A nanobody against a nuclear transport factor 2 family protein

A phenylalanine on one of the target's helices marks this site, a patch of hydrophobic side chains bordered by glutamates and lysines. The target is a nuclear transport factor 2 family protein from an Acidobacteriota bacterium, and the binder was a nanobody. All the structures were predicted, and every verdict on binding was computed from them rather than measured.

Target sequence: MNEQENTKLVKRVYELFKSGDVEGFLNMFSDDVSWETPKVENTPFNGKISGKENLVNWITAYSEAEEMTVFEQDEFIAQGDKVVMLGHCETRTKVTNKNFATNLVHIIPLKTAKLRDFSNFSTPLPLKKPTLRHKLRKFQ

Starting nanobody: QVQLVESGGGLVQAGGSLRLSCAASGSFVGFKTRGWYRQAPGKQRELVAAIDALGRTNYADSVKGRFTLSRDNAKNTVYLQMNSLKPEDTAVYYCNVGRRGDYWGQGTQVTVSS

The predicted pose of the binder on its target:
Amino acid sequence: MNEQENTKLVKRVYELFKSGDVEGFLNMFSDDVSWETPKVENTPFNGKISGKENLVNWITAYSEAEEMTVFEQDEFIAQGDKVVMLGHCETRTKVTNKNFATNLVHIIPLKTAKLRDFSNFSTPLPLKKPTLRHKLRKFQ
Amino acid sequence: QVQLVESGGGLVQAGGSLRLSCAASGSFVGFKTRGWYRQAPGKQRELVAAIDALGRTNYADSVKGRFTLSRDNAKNTVYLQMNSLKPEDTAVYYCNVGRRGDYWGQGTQVTVSS
């Protein structure tokens, strides 16, 4: 498969996910899909997930605990049978009402026009810096 | 952010039927649990029916066999088909997306006359 076609398939996955088309989203994956995410402290959302039903259960649990207010795919890099998505999100944890932002890296191998594996990597971002007025006294 | 538009309430005779609709907009709605709660005067708000992302449904015992919750994911809409209505079904019905502390509709009045 060429890299441009792979990129189009991956972009469709994000469109289906964001629209909530659960059936369309799941049809983009192989039955033995493996989904890997970083650990998120004080949540059950960590580790590796196998299979479509477990993937949806995880996404549902995540969406019940977190309110994702920003989810943007900023860049796609395709090479061979892999697509790498560079993006970012902002979320609010519902229990604590705290916000955070993170950069995202998704590594998505494709096999026979389907996604087989999905790896999520994230790095926290500050949502907003305090102003210098809050940090500084008159002479610093 | 999730916005909710409810419709379908009204006045009906006992034994009749009504169909409630809740259209939602916003990211990830189809992956959230969606459903209906109701509140009769002087009572606490209670769950009526809920449907999860896999289409699995949960019903209050008082409505099992009479009410059916369904969804149309292309429209981000859930429907509550209410059959064999009884006067005790009279309440304000609220659409809910997500869990406690999440998005609620304004409520739609359902009144079942004897």
């Amino acid at each position: 498969m060429n890299e441009q076609e792979n990129t189009k398939l991956v972009k469709r996955v994000y469109e289906l996910f964001k629209s909530g088309d659960v059936e369309g989203f799941l049809n983009m994956f192989s039955d033995d899909v493996s989904w890997e995410t970083p650990k998120v402290e004080n949540t059950p959302f960590n580790g590796k997930i196998s299979g479509k039903e477990n993937l949806v259960n995880w996404i549902t649990a995540y969406s019940e605990a977190e309110e994702m207010t920003v989810f943007e795919q900023d860049e796609f890099i395709a090479q061979g049978d892999k697509v790498v998505m560079l993006g970012h999100c902002e979320t609010r944890t519902k229990v604590t009402n705290k916000n955070f932002a993170t950069n995202l890296v998704h590594i998505i191998p494709l096999k026979t026009a389907k996604l087989r594996d999905f790896s999520n990597f994230s790095t926290p971002l500050p949502l907003k810096k305090p102003t210098l007025r809050h940090k500084l006294r008159k002479f610093q | 952010q999730v916005q909710l538009v409810e419709s379908g309430g009204g006045l009906v005779q006992a034994g009749g039927s009504l169909r409630l609709s809740c259209a939602a907009s916003g990211s990830f709605v189809g992956f959230k649990t969606r459903g209906w709660y109701r509140q009769a005067p002087g009572k606490q708000r209670e769950l009526v029916a809920a449907i999860d992302a896999l289409g699995r449904t949960n019903y209050a015992d008082s409505v099992k066999g009479r009410f059916t919750l369904s969804r149309d994911n292309a429209k981000n809409t859930v429907y509550l088909q209410m059959n064999s209505l009884k006067p005790e079904d009279t309440a304000v019905y609220y659409c809910n997306v997500g869990r406690r502390g999440d998005y609620w509709g304004q409520g739609t009045q359902v009144t079942v006359s004897s």

Residues are numbered sequentially along each chain, not by an antibody scheme. In the starting model, Phe31 of CDR1 lay against the target's Phe17, Gly20, Val22, Phe25 and Ile59, while the binder's Phe28 covered Phe17, Lys18, Met68 and Phe71. CDR2 reached the target's Glu53, Val56 and Asn57, and CDR3 met its Glu64, Glu67 and Lys94. Each step mutated the best design so far, the incumbent, and was judged against it.

The first step combined G30A in CDR1 with A53K in CDR2, and predicted affinity fell sharply. The binder's Gly30 had grazed the target's Gly20 and Val22, and its Ala53 had sat lightly against Val22, Val56 and Thr60. The variant could not be placed with confidence. A long, charged lysine may fit poorly beside those valines, but the two mutations could not be separated.

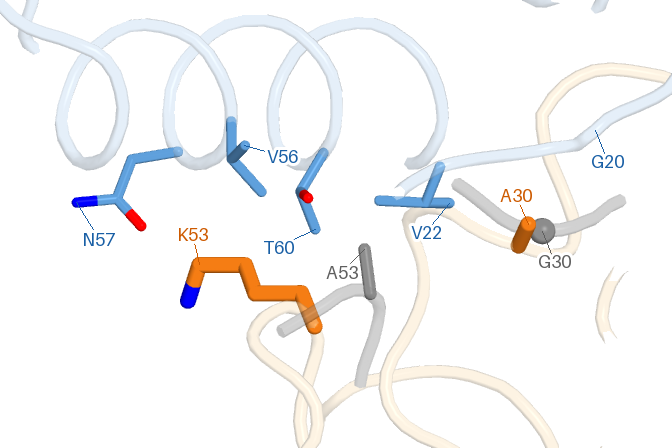
A53K and G30A near the target's Gly20, Val22, Val56 and Thr60, with old side chains in gray, new ones in orange and target residues in blue. Only one of the repeated predictions is pictured each time, with dashes for its possible hydrogen bonds; the description keeps to bonds found in a majority of the models.

F28W in CDR1 left predicted affinity about the same. The tryptophan kept the target's Phe17 and Met68 but traded Lys18 and Phe71 for Ile59, Tyr62 and Ser63. The backbone hydrogen bond to Lys18 disappeared, as did a salt bridge from the binder's Lys32 to Glu67. The larger ring found different neighbors for no net gain.

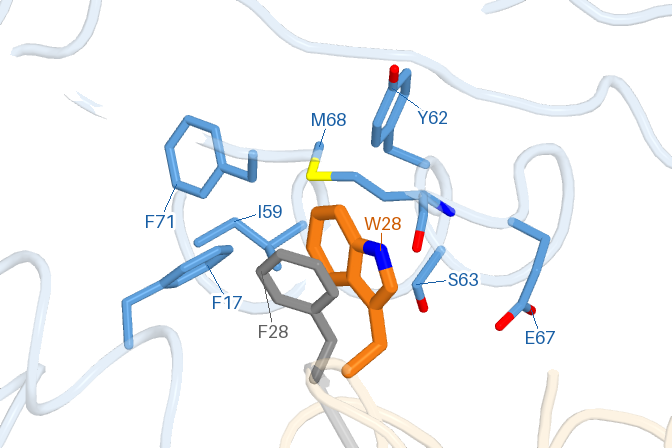
F28W with the target's Phe17, Ile59, Tyr62, Ser63 and Met68.

At the same position, F28K was expected to enhance affinity, and it became the incumbent. The lysine made no lasting contact with the target, giving up all of the phenylalanine's packing. The binder's Arg99 also lost its salt bridge to Glu64, and its Tyr103 a hydrogen bond to Glu67, while Phe31 picked up the target's Val56. Perhaps removing the ring let CDR1 settle better, though the contacts alone do not account for the gain.

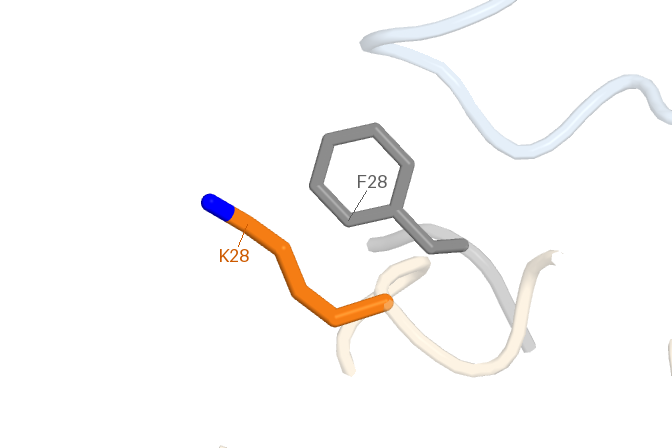
F28K, with the old binder laid onto the new pose and no target residue near enough to draw.

Predicted affinity held steady with R99Y in CDR3. The arginine had rested on the target's Glu64 and made a backbone hydrogen bond to it, and the tyrosine kept only the packing. A positive charge here seemed dispensable, and the incumbent stayed.

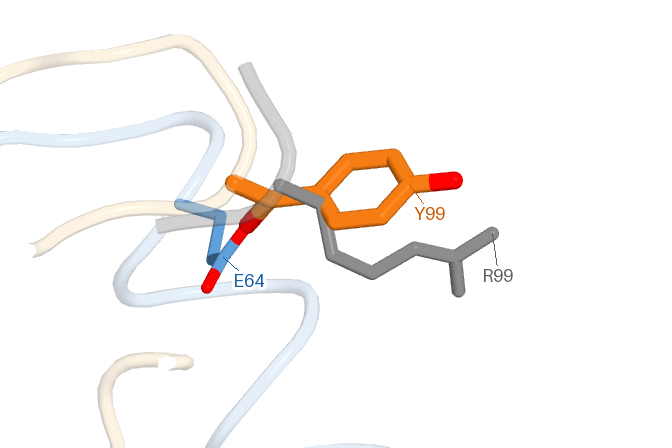
R99Y beside the target's Glu64.

With F31W in CDR1 and R100S in CDR3, predicted affinity rose, and both were carried forward. Trp31 preserved the phenylalanine's packing on the target's Phe17, Val22, Phe25, Val56 and Ile59, along with the backbone hydrogen bond to Thr60. It added a hydrogen bond to the backbone of Phe17, something an indole NH can offer and a phenyl ring cannot. The binder's Arg100 had only brushed Glu64 and Val95, and the serine made no consistent contact. Its Thr33 lost a backbone hydrogen bond to Glu64. The tryptophan was the more obvious explanation, but it was not tested alone.

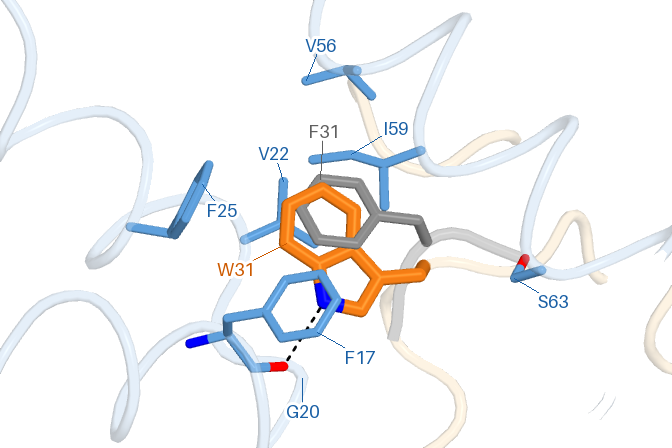
F31W among the target's Phe17, Val22, Phe25, Val56 and Ile59.

Pairing W31V with L54Y in CDR2 was expected to reduce affinity. The nanobody adopted a different pose. Val31 lay on the target's Asn57 and Ala61, away from the hydrophobic patch, and Tyr54 left the leucine's partners, Glu53 and Val56, for Val40, Thr43, Phe45, Ala61 and Ala65. Valine may be too small to anchor the loop, although the tyrosine could also have driven the move.

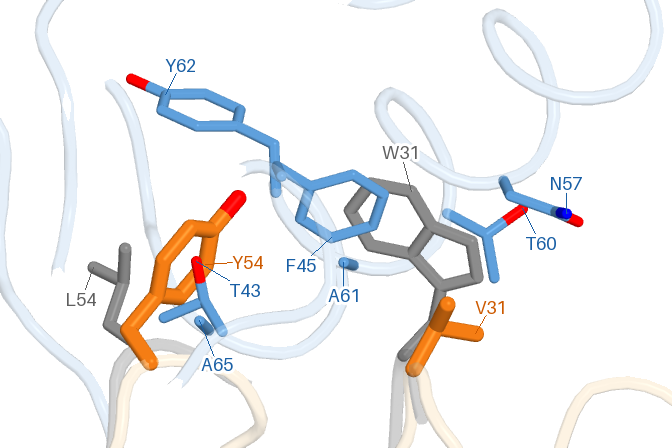
W31V and L54Y with the target's Thr43, Phe45, Asn57, Ala61 and Ala65, the old binder laid onto the new pose.

G30L and R56P together brought a steep fall in predicted affinity, and no reliable pose emerged. Leucine put bulk where the binder's Gly30 had skimmed the target's Gly20 and Val22. Proline removed the CDR2 arginine's salt bridge to Glu53 and hydrogen bond to Asn57, and it would also restrict the backbone. Either could have been responsible.

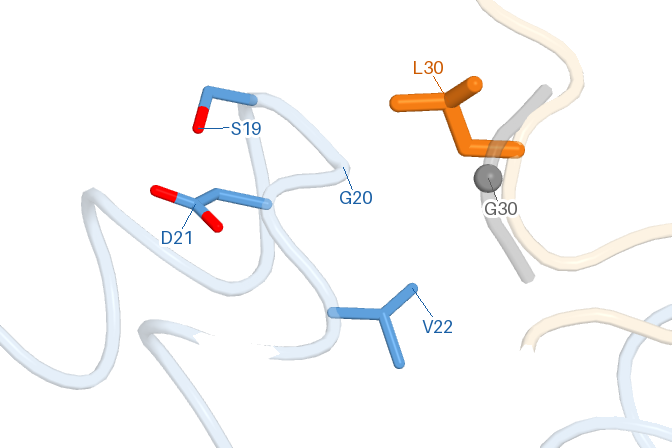
G30L near the target's Ser19, Gly20, Asp21 and Val22.

R56K made no appreciable difference to predicted affinity and was not kept. The lysine maintained the salt bridge to the target's Glu53 but dropped the hydrogen bond to Asn57, which suggested that this bond contributed little.

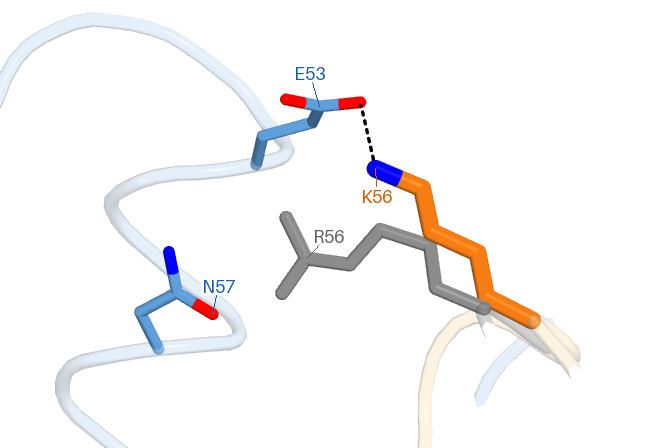
R56K with the target's Glu53 and Asn57.

Predicted affinity fell when W31F was joined by G98E in CDR3. The phenylalanine stayed on the hydrophobic patch but lost the target's Val56 and the hydrogen bonds to Phe17 and Thr60. Where the glycine had only skirted Glu64, Glu98 formed a hydrogen bond to Ser63 and a salt bridge to Lys94, while the binder's Lys32 lost its bond to the Ser63 backbone. The new polar contacts may have failed to repay those losses, or the added acid may have sat badly near Glu64.

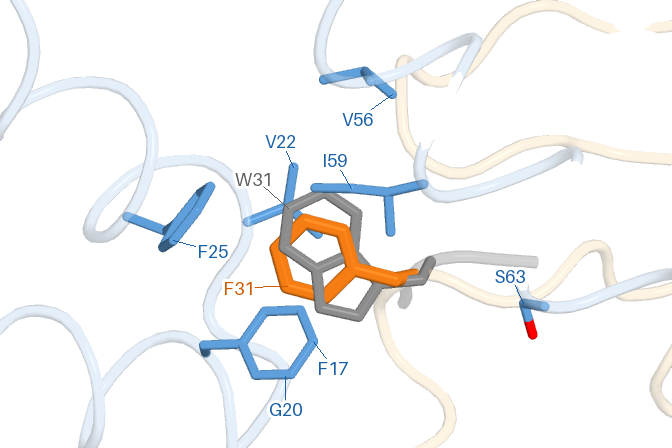
W31F with the target's Phe17, Gly20, Val22, Phe25 and Ile59.

The CDR3 mutation D102P was neutral for predicted affinity. In these models, aspartate and proline alike made only glancing contact with the target's Lys94. The binder's Thr33 regained hydrogen bonds to Glu64, but that was not enough to displace the incumbent.

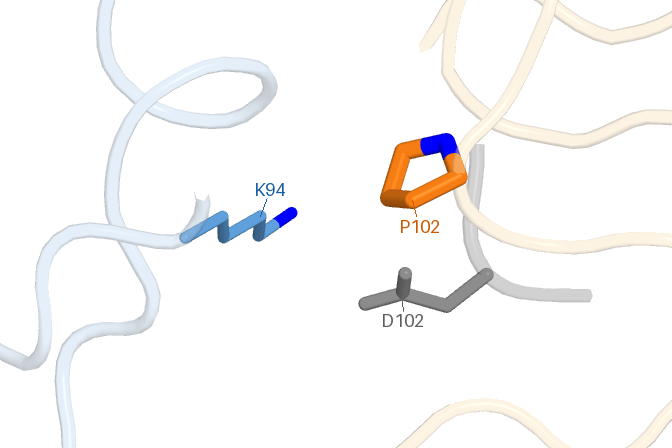
D102P beside the target's Lys94.

On its own, A53W was expected to reduce affinity greatly. The binder's alanine had been nestled against the target's Val22, and the tryptophan variant had no trustworthy pose. Taken with the earlier lysine variant, this suggested that the position has room for only a small side chain, even when the larger one is hydrophobic.

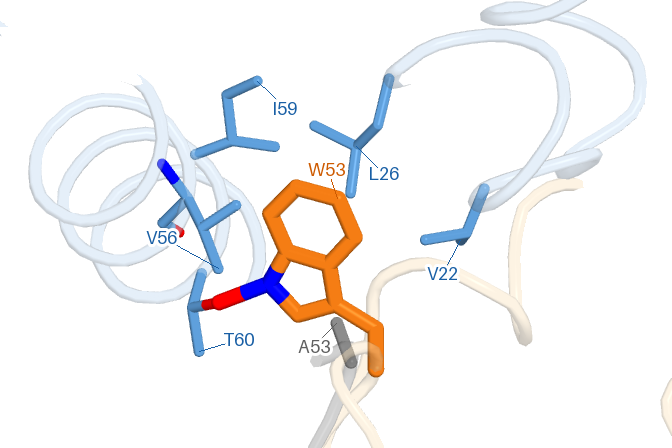
A53W with the target's Val22, Leu26, Val56, Ile59 and Thr60.

Combining W31V with G98Y sent predicted affinity far down, again without a dependable model of the complex. The pair removed the large ring from the target's hydrophobic patch and put another where the binder's glycine had just reached Glu64. Both Val31 variants had now lost the original pose, though each carried a second mutation.

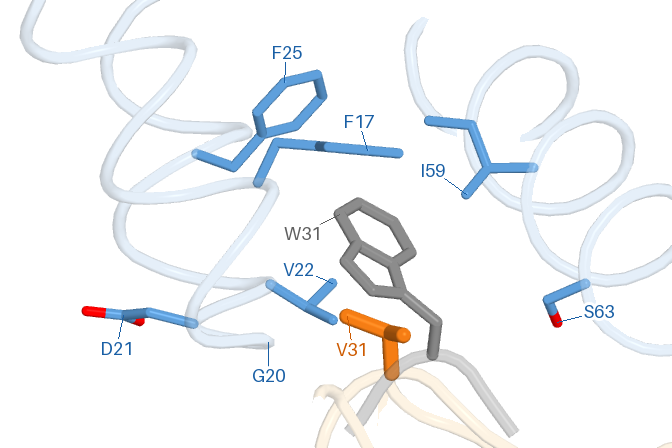
W31V near the target's Phe17, Val22, Phe25 and Ile59, the variant laid onto the earlier design's pose.

S27N and K32N, both in CDR1, raised predicted affinity and made a new incumbent. The binder's Lys32 had bonded to the backbone of the target's Ser63, but it also held a positive charge close to Lys94. Asn32 removed that pairing and lay against Glu64. Asn27 lightly touched Glu67, where the serine had made no regular contact. The binder's Thr33 recovered its backbone and side-chain hydrogen bonds to Glu64, and Gln1 gained a backbone bond to Glu67. Relief of charge repulsion was a plausible cause, but the gain belonged to the pair.

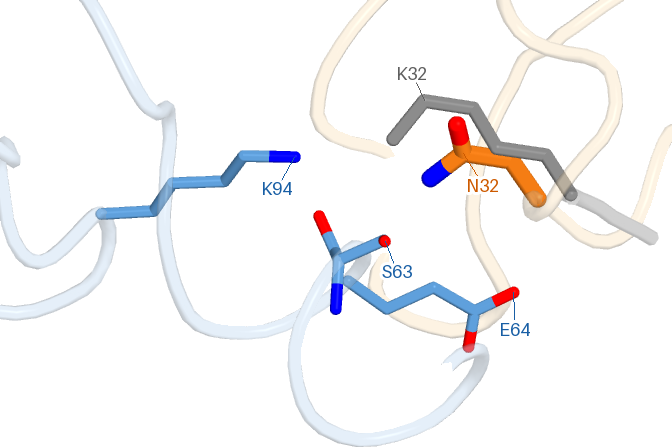
K32N with the target's Ser63, Glu64 and Lys94.

Predicted affinity declined with N27S and W31F. The serine gave up the slight contact with the target's Glu67. Phe31 retained most of the packing and the backbone bond to Thr60, but lost Val56 and the hydrogen bond to Phe17. This again pointed to the indole, without excluding a role for Asn27.

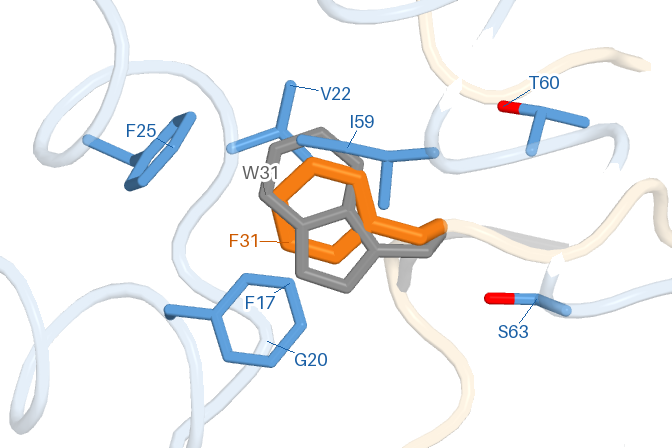
W31F among the target's Phe17, Val22, Phe25, Ile59 and Thr60.

G30A with N32K was expected to reduce affinity. Ala30 packed against the target's Gly20, so a methyl group could be accommodated there. Lys32 exchanged the asparagine's contact with Glu64 for the bond to the Ser63 backbone, and once more approached Lys94. The binder's Gln1 lost its bond to Glu67, and Thr33 its side-chain bond to Glu64. This fitted the idea of repulsion between the lysines, although the alanine may have shared the cost.

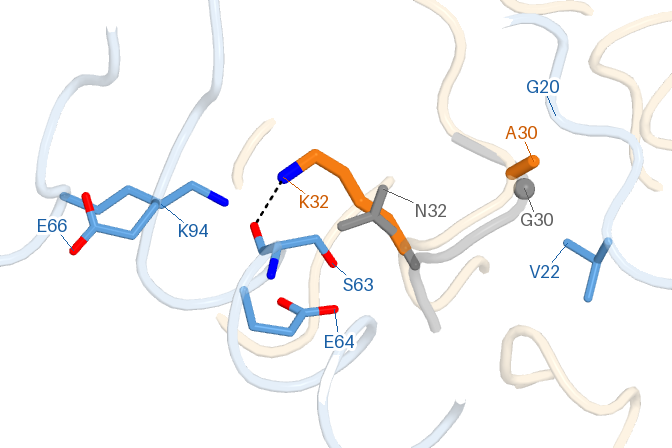
N32K and G30A with the target's Gly20, Val22, Ser63, Glu64 and Lys94.

Restoring the starting phenylalanines with K28F and W31F caused a large fall in predicted affinity. Lys28, which by then rested on the target's Ser19, gave way to a ring spread over Phe17, Lys18, Met68 and Phe71, and the binder's Arg99 gained packing on Glu64. Phe31 again lacked Val56 and the hydrogen bond to Phe17. The fall exceeded those of the other W31F variants, consistent with a ring at position 28 being a liability despite its extensive packing.

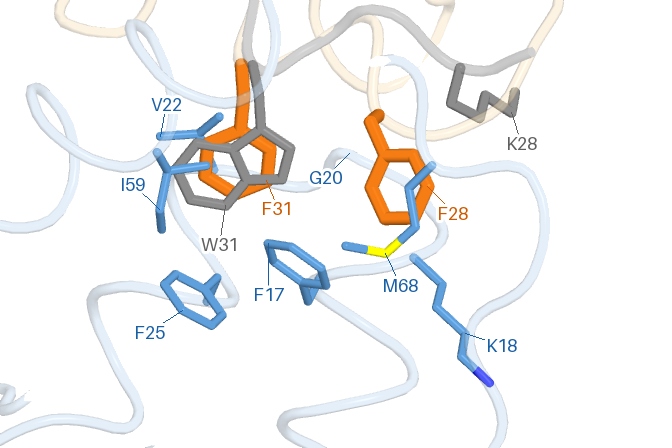
W31F and K28F with the target's Phe17, Lys18, Val22, Phe25, Ile59 and Met68.

The best design overall carried S27N, F28K, F31W, K32N and R100S. Its predicted affinity was far above that of the start, and its interface was modelled with moderate confidence.

Final nanobody: QVQLVESGGGLVQAGGSLRLSCAASGNKVGWNTRGWYRQAPGKQRELVAAIDALGRTNYADSVKGRFTLSRDNAKNTVYLQMNSLKPEDTAVYYCNVGRSGDYWGQGTQVTVSS

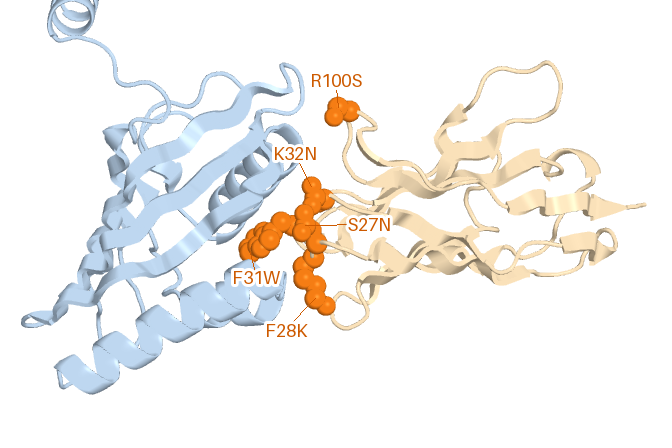
The final complex, with the target in pale blue, the binder in pale orange and the side chains that differ from the start as orange spheres.

Against this target, the predictions favor an interface centered on CDR1. They favor tryptophan at binder position 31, covering the target's Phe17, Val22, Phe25, Val56 and Ile59 and donating a hydrogen bond to the Phe17 backbone, although that residue was only ever changed in company. Position 28 does better with lysine than with an aromatic ring. The better designs have asparagines at 27 and 32, with Asn32 and Thr33 against the target's Glu64. In CDR2, the models place Leu54 on the target's Glu53 and Val56, and accept either arginine or lysine at binder position 56 opposite Glu53.

CDR3 appears more forgiving at positions 99 and 102, even though Asp102 pairs with the target's Lys94 and Tyr103 with Glu67 in the final model. The predictions argue most directly against bulk at binder position 53. On the weaker evidence of paired mutations, they also disfavor a smaller side chain at 31, a positive charge at 32 near the target's Lys94, proline at 56, and replacing the glycines at 30 and 98.